Side-chain recognition between a nanobody and PqqD

Target, coenzyme PQQ synthesis protein D (PqqD) from Leucobacter exalbidus: MMWRRAEVASVESLERAAVMPLSGDLSHPPLVLERQAAAVWHVLRTEPRAEADIVADVAQLYGVDSALIAEDVRAFLAELAQQGLALVE

Starting nanobody: EVQLVESGGGLVQAGGSLRLSCVASGIIYTLKFMAWYRQPPGNERDWVATIFGTNASYADSVKGRFTVSRDNAKNTLYLQMNSLEPEDTATYYCWDVERDIWGQGTLVTVSS

Structure prediction before any mutation:
Amino acid sequence: MMWRRAEVASVESLERAAVMPLSGDLSHPPLVLERQAAAVWHVLRTEPRAEADIVADVAQLYGVDSALIAEDVRAFLAELAQQGLALVE
Amino acid sequence: EVQLVESGGGLVQAGGSLRLSCVASGIIYTLKFMAWYRQPPGNERDWVATIFGTNASYADSVKGRFTVSRDNAKNTLYLQMNSLEPEDTATYYCWDVERDIWGQGTLVTVSS
Repeated sequence: MMWRRAEVASVESLERAAVMPLSGDLSHPPLVLERQAAAVWHVLRTEPRAEADIVADVAQLYGVDSALIAEDVRAFLAELAQQGLALVE
Repeated sequence: EVQLVESGGGLVQAGGSLRLSCVASGIIYTLKFMAWYRQPPGNERDWVATIFGTNASYADSVKGRFTVSRDNAKNTLYLQMNSLEPEDTATYYCWDVERDIWGQGTLVTVSS
């Protein structure tokens, strides 16, 4: 799967991102992402990225094996997509 | 060091209007990313509206009736509430999304 950021309003720091979609038909409250969720958000780009590459970047940030976090990263990506903050292609 | 204080709540009849204010105190010069939430009695907080820069968004239940705005010179966030319904009865809170700071709330009661 390929993932990218939707068009969003955001305020971001190393351990936190506050994010809200700016376009589409969905009305959403702002979402606050902390720690691991913020890390997933930080490695997303406006250009599509392969899920495996996203997992690898997050794993590198935490100094762990990609296999240990792959399902958690996929779950966060799916949640972001459900909230209109990420797009799957 | 930033504090948010809501005001303007009260008792109003259905169909009426209220304007809520949220005044930021301390060292604040820009209220860039702000939101309004409400908590009906005995329920969880529900999102009402968000303002980011010049963009505003609204929960479906309040679209067309409520308007969020701000006056940066006064460090004040506003919520104009028109065509109020009994279901709008709640304690209303402002939230500085950037700083993750909540006000203490102002009670709005809409009678039928």

The site on PqqD combines strand residues, including V11, R16, A18, M20 and V32, with loop residues L22 and L26 to P30. The nanobody sets F33 against target V11, A18, M20 and P30, lays W47 along S27 to P30, and reaches R16 with its CDR3 loop. Numbering is sequential along each chain and follows no antibody scheme.

All structures and outcomes here are computed predictions, and no binding has been measured. Each mutant is compared with the parent, the best design so far.

1. W to Q at position 95, in CDR3, reduces predicted binding. The tryptophan rests on target V32, whereas the glutamine mutant has no reliable modelled pose. The large ring may support the interface or the nanobody's own loop in a way that a smaller amide cannot.

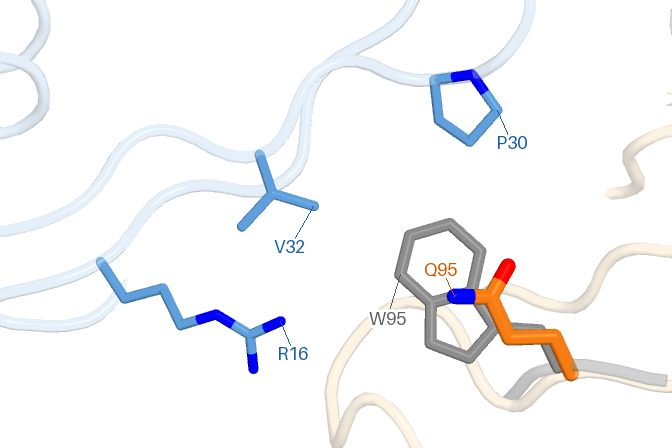
W to Q at position 95 near target R16, P30 and V32, with the old side chain gray, the new one orange and target residues blue. Throughout, dashed lines are the polar contacts of just the one model drawn; some don't hold up in repeat predictions, and the text doesn't count them.

2. I to T at position 28, in CDR1, improves predicted binding, and this mutant becomes the parent. Neither side chain touches the target consistently, so the contacts do not explain the gain.

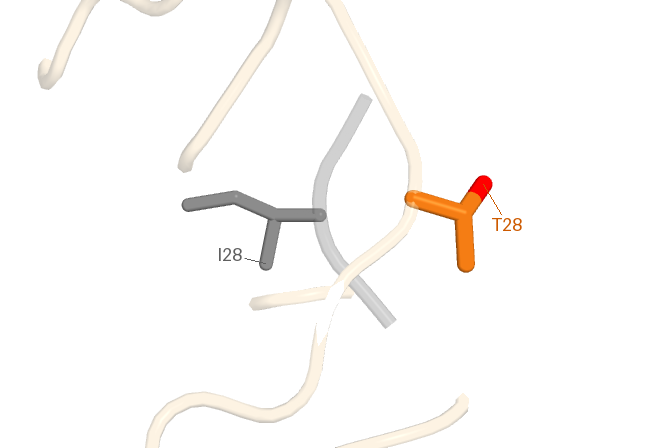
I to T at position 28, with no target residue near enough to draw.

3. With N to W at position 55, in CDR2, the nanobody is predicted to bind more weakly. The asparagine only grazes target M20 and L22, and the mutant cannot be placed with confidence. Although these neighbours are hydrophobic, there may be too little room for an indole ring.

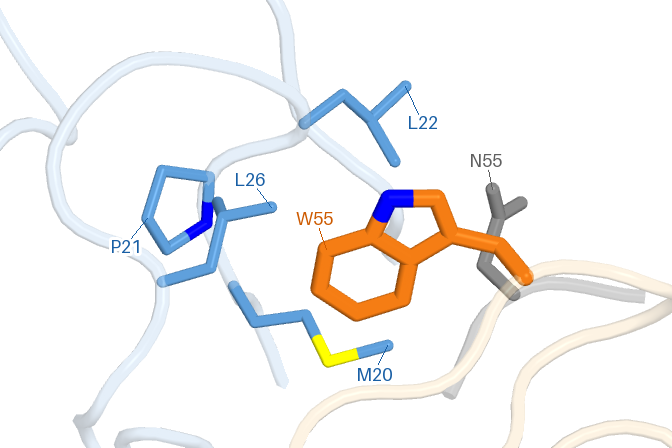
N to W at position 55, with target M20, P21, L22 and L26.

4. F to H at position 52 and D to E at position 100 give a large predicted loss. In the parent, F52 of CDR2 covers target A9, S10, V11 and M20, while D100 of CDR3 forms a salt bridge with R16. The mutant's pose is uncertain. Histidine may be too polar for its patch, or the longer acid may fit poorly.

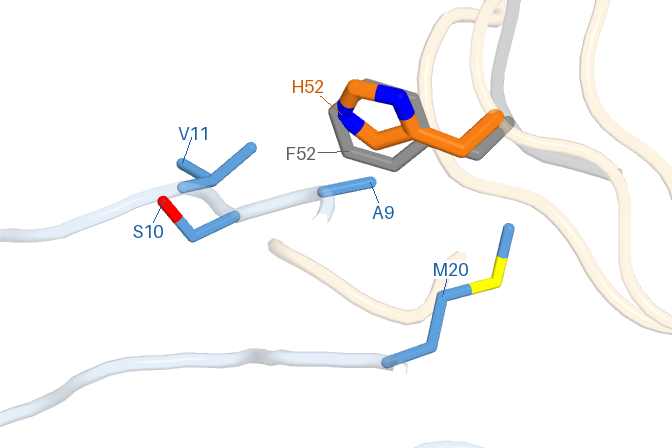
F to H at position 52, with target A9, S10, V11 and M20.

5. F to E at position 33, with Y to F at position 58, is expected to make a far weaker binder. F33 of CDR1 lies on target A18, M20 and P30, whereas Y58 of CDR2 just brushes L26 and S27. No dependable pose emerges. Burying a charge among nonpolar groups is the likelier cause, though the swaps are not separated.

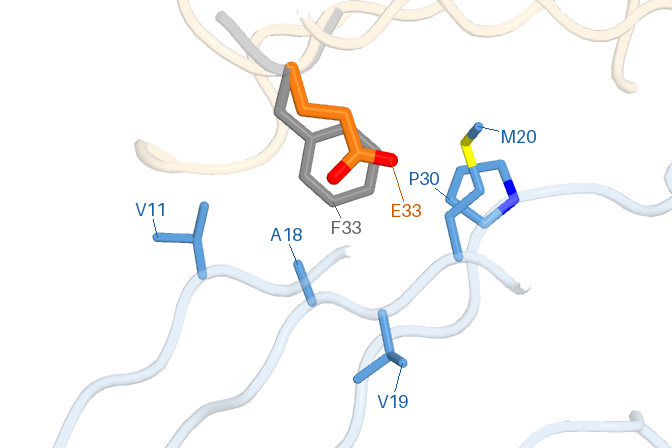
F to E at position 33, overlaid on the parent's pose, with target V11, A18, V19, M20 and P30.

6. E to L at position 98 and R to N at position 99, both in CDR3, boost predicted binding and are carried forward. Leucine keeps the glutamate's contact with target V11 and its backbone hydrogen bond to R16, and adds packing against E12 and R16. N99 gives up the arginine's glancing contact with R16. Nearby, binder V97 gains target A18, while W95 loses V32. Better nonpolar packing and the removal of like charges near target E12 and R16 could each contribute.

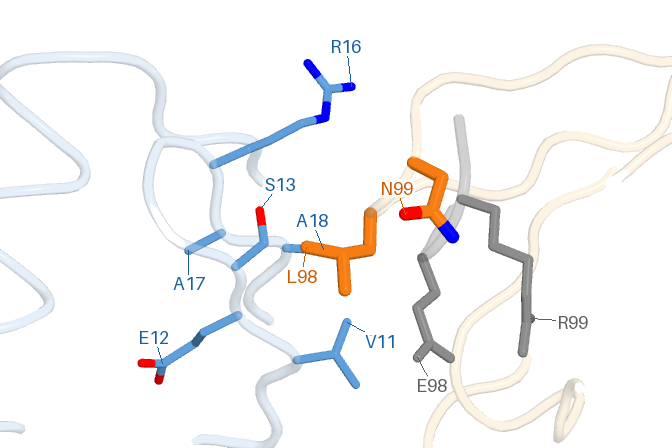
E to L at position 98 and R to N at position 99, with target V11 to S13 and R16 to A18.

7. Predicted binding falls sharply with T to Y at position 50 and F to D at position 52. These CDR2 residues meet nonpolar groups in the parent: T50 touches target P30, and F52 touches A9, M20 and L22. The mutant has no trustworthy pose, possibly because tyrosine crowds the proline or because aspartate sheds water without finding a partner.

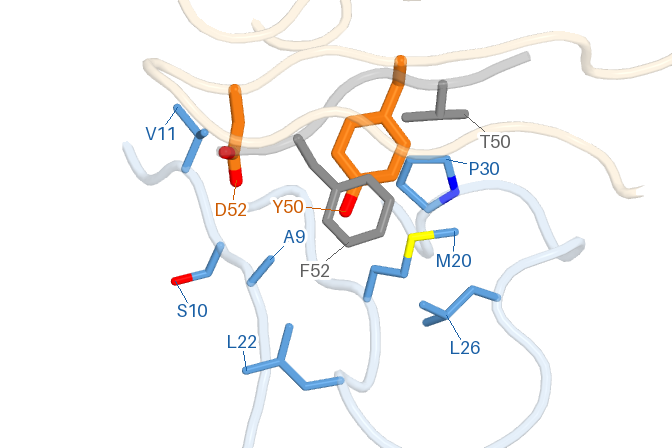
T to Y at position 50 and F to D at position 52, with target A9, V11, M20, L22 and P30.

8. T to F at position 50 and Y to N at position 58 greatly diminish predicted binding. The parent's T50 sits on target P30 and Y58 skims S27, but the mutant's placement is unresolved. Both aromatic replacements at 50 accompany large predicted losses, suggesting limited space, although neither is tested alone.

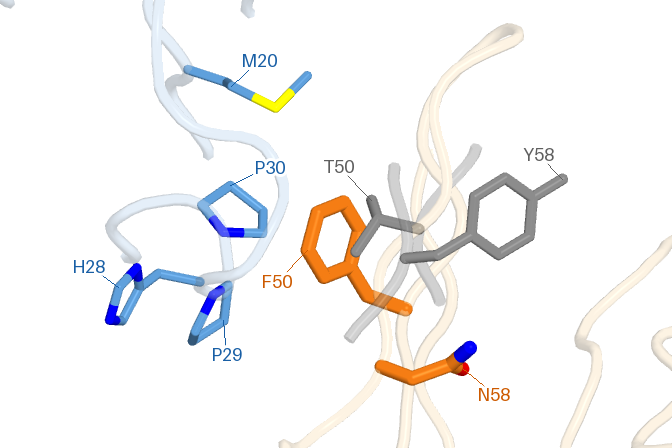
T to F at position 50 and Y to N at position 58, with target M20, H28, P29 and P30.

9. The mutant with F to I at position 33 and L to E at position 98 is predicted to bind much more weakly. F33 spans target V11, A18, V19, M20 and P30, and L98 meets V11, E12 and R16. The mutant lacks a credible pose. Since earlier parents dock with E98, suspicion falls mainly on isoleucine, which is hydrophobic but lacks the ring's broad face.

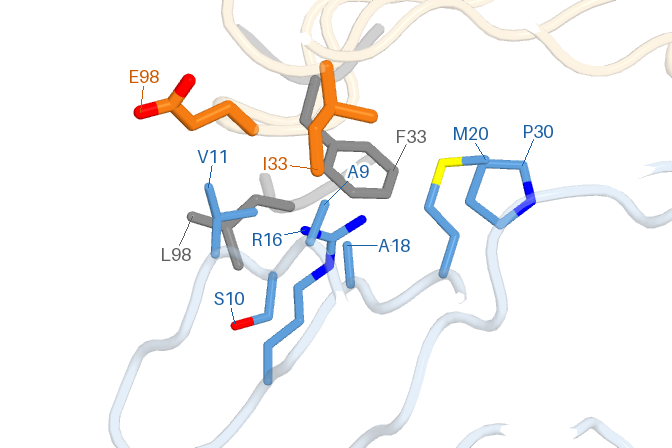
F to I at position 33 and L to E at position 98, with target V11, R16, A18, M20 and P30.

10. F to Y at position 33 and L to Y at position 98 bring a steep predicted loss. Both original side chains lean on target V11, and the mutant cannot be positioned reliably. The added hydroxyl at 33 may not suit its nonpolar surroundings, or the ring at 98 may be too bulky.

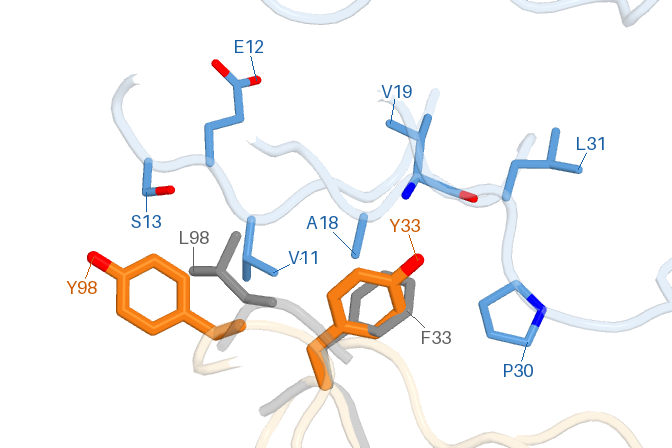
F to Y at position 33 and L to Y at position 98, overlaid on the parent's pose, with target V11, E12, A18, V19 and P30.

11. With F to N at position 52 and V to Y at position 97, predicted binding is greatly reduced. N52 retains target A9 but loses M20 and L22. Y97 keeps the valine's contacts with A18 and P30 and its backbone hydrogen bond to R16, and adds V32. Elsewhere, binder F33 trades target V19 for A9 and S10, and K63 loses its hydrogen bond to S27. Uncovering the hydrophobic patch, or shifting the interface around a larger residue 97, may be responsible.

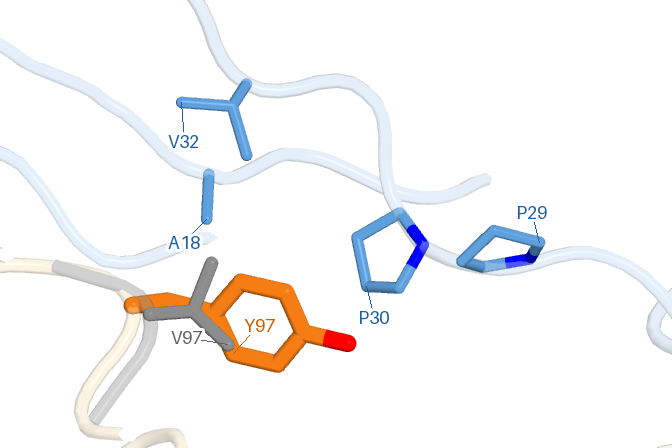
V to Y at position 97, with target A18, P29, P30 and V32.

12. L to Y at position 98 and D to E at position 100 yield what is expected to be a much weaker binder. Y98 exchanges target E12 for A18 and gains a hydrogen bond to S13. E100 keeps the salt bridge to R16 and reaches V32, but approaches the like charge of target E34. Binder V97 loses both A18 and its backbone hydrogen bond to R16. The new contacts apparently fail to pay for the repulsion or the disturbed loop.

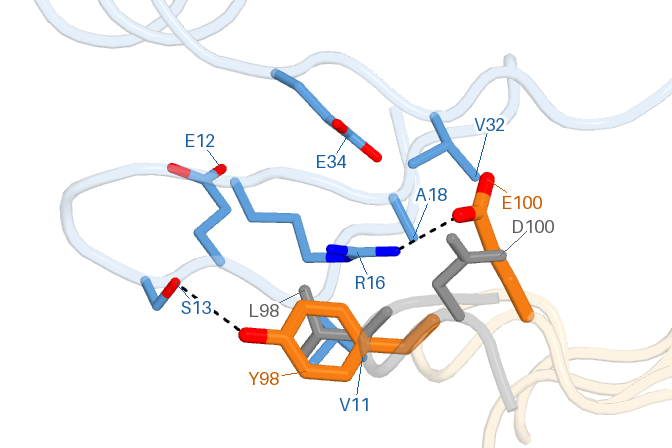
L to Y at position 98 and D to E at position 100, with target V11, S13, R16, A18, V32 and E34.

13. A large predicted loss follows V to T at position 97 and L to M at position 98. Both parent residues hydrogen-bond to target R16 through the backbone, but the mutant's pose is in doubt. Threonine would bring a hydroxyl toward target A18 and P30, and methionine is more flexible than leucine. Either might loosen the fit.

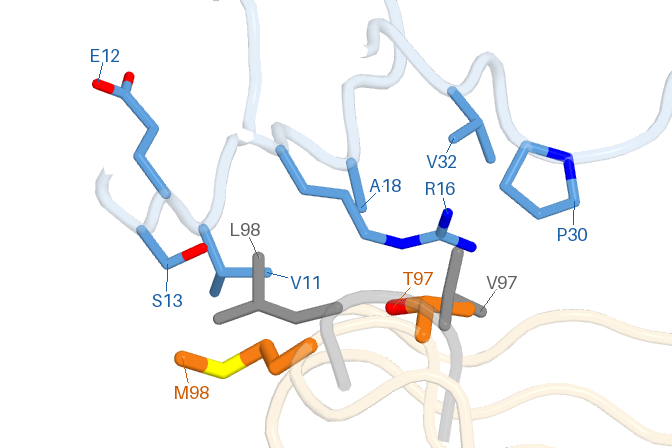
V to T at position 97 and L to M at position 98, overlaid on the parent's pose, with target V11, E12, R16, A18 and P30.

14. T to S at position 30 and K to Y at position 32, both in CDR1, give a nanobody predicted to bind more tightly, and it becomes the parent. Position 30 makes no lasting target contact before or after. Y32 settles against target V11, where the lysine has no steady partner. This added hydrophobic cover is a plausible source of the gain, though the serine may also contribute.

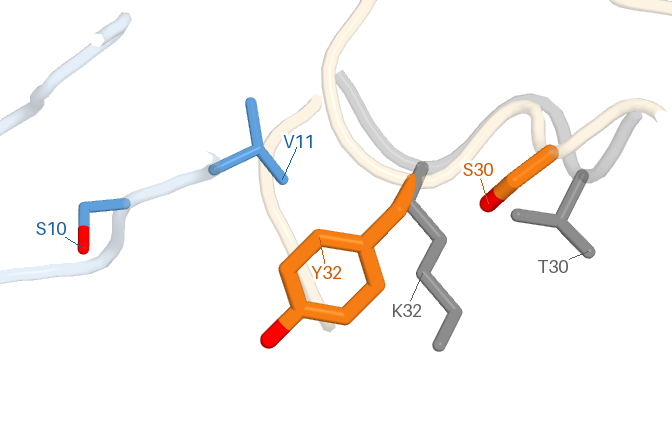
T to S at position 30 and K to Y at position 32, with target S10 and V11.

15. F to I at position 33, with A to I at position 56, strongly diminishes predicted binding. F33 covers the patch formed by target V11, A18 to M20 and P30, while A56 of CDR2 makes no stable contact. The mutant has no convincing pose. The same result with a different accompanying swap in mutant 9 points to the missing phenyl ring.

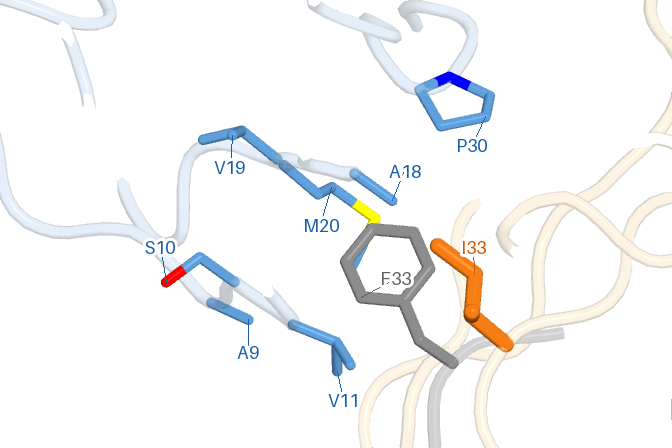
F to I at position 33, with target A9 to V11, A18 to M20 and P30.

16. Y to I at position 29 and S to A at position 57 leave predicted binding far weaker. Position 29 of CDR1 has no regular target contact in either form, and position 57 of CDR2 touches target L26 in both. Binder Y32 loses target V11, F33 trades P30 for A9, and F52 trades L22 for L26, while Y58 gains a backbone hydrogen bond with L26. The effect seems indirect, perhaps a change in loop shape.

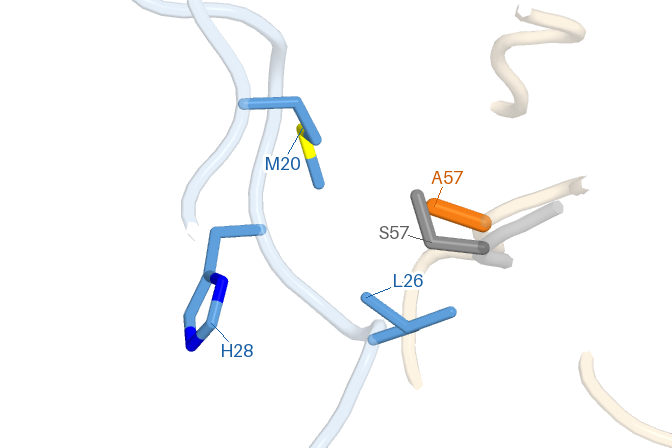
S to A at position 57, with target M20, L26 and H28.

The best design is mutant 14, which carries T28, S30, Y32, L98 and N99. Its interface is modelled with confidence, and it is predicted to bind much more tightly than the starting nanobody.

Final nanobody: EVQLVESGGGLVQAGGSLRLSCVASGITYSLYFMAWYRQPPGNERDWVATIFGTNASYADSVKGRFTVSRDNAKNTLYLQMNSLEPEDTATYYCWDVLNDIWGQGTLVTVSS

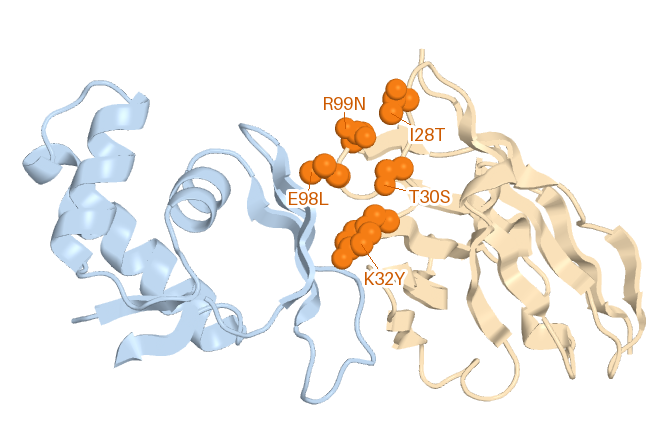
The final complex, with the target pale blue, the nanobody pale orange and side chains that differ from the start as orange spheres.

Against PqqD, the predictions favor close nonpolar cover of the strand surface: binder F33 over target V11, A18 to M20 and P30, F52 over A9, M20 and L22, and Y32 and L98 against V11. In CDR3, they favor a compact hydrophobic V97, backbone hydrogen bonds from positions 97 and 98 to target R16, and a short acid at 100 that pairs with R16 while staying clear of E34. A small T50 appears to suit target P30. Binder W47, S57, D60 and K63 hold the target loop from L26 to P30, the last two by hydrogen bonds to S27, although W47, D60 and K63 are never varied.

The predictions disfavor replacing F33, F52 or W95, and placing large rings at 50, 55, 97 or 98. Most of this evidence comes from paired swaps, so the share of any one position remains uncertain. CDR1 positions such as 28 can matter without steady target contact, and a new contact does not by itself bring a predicted gain.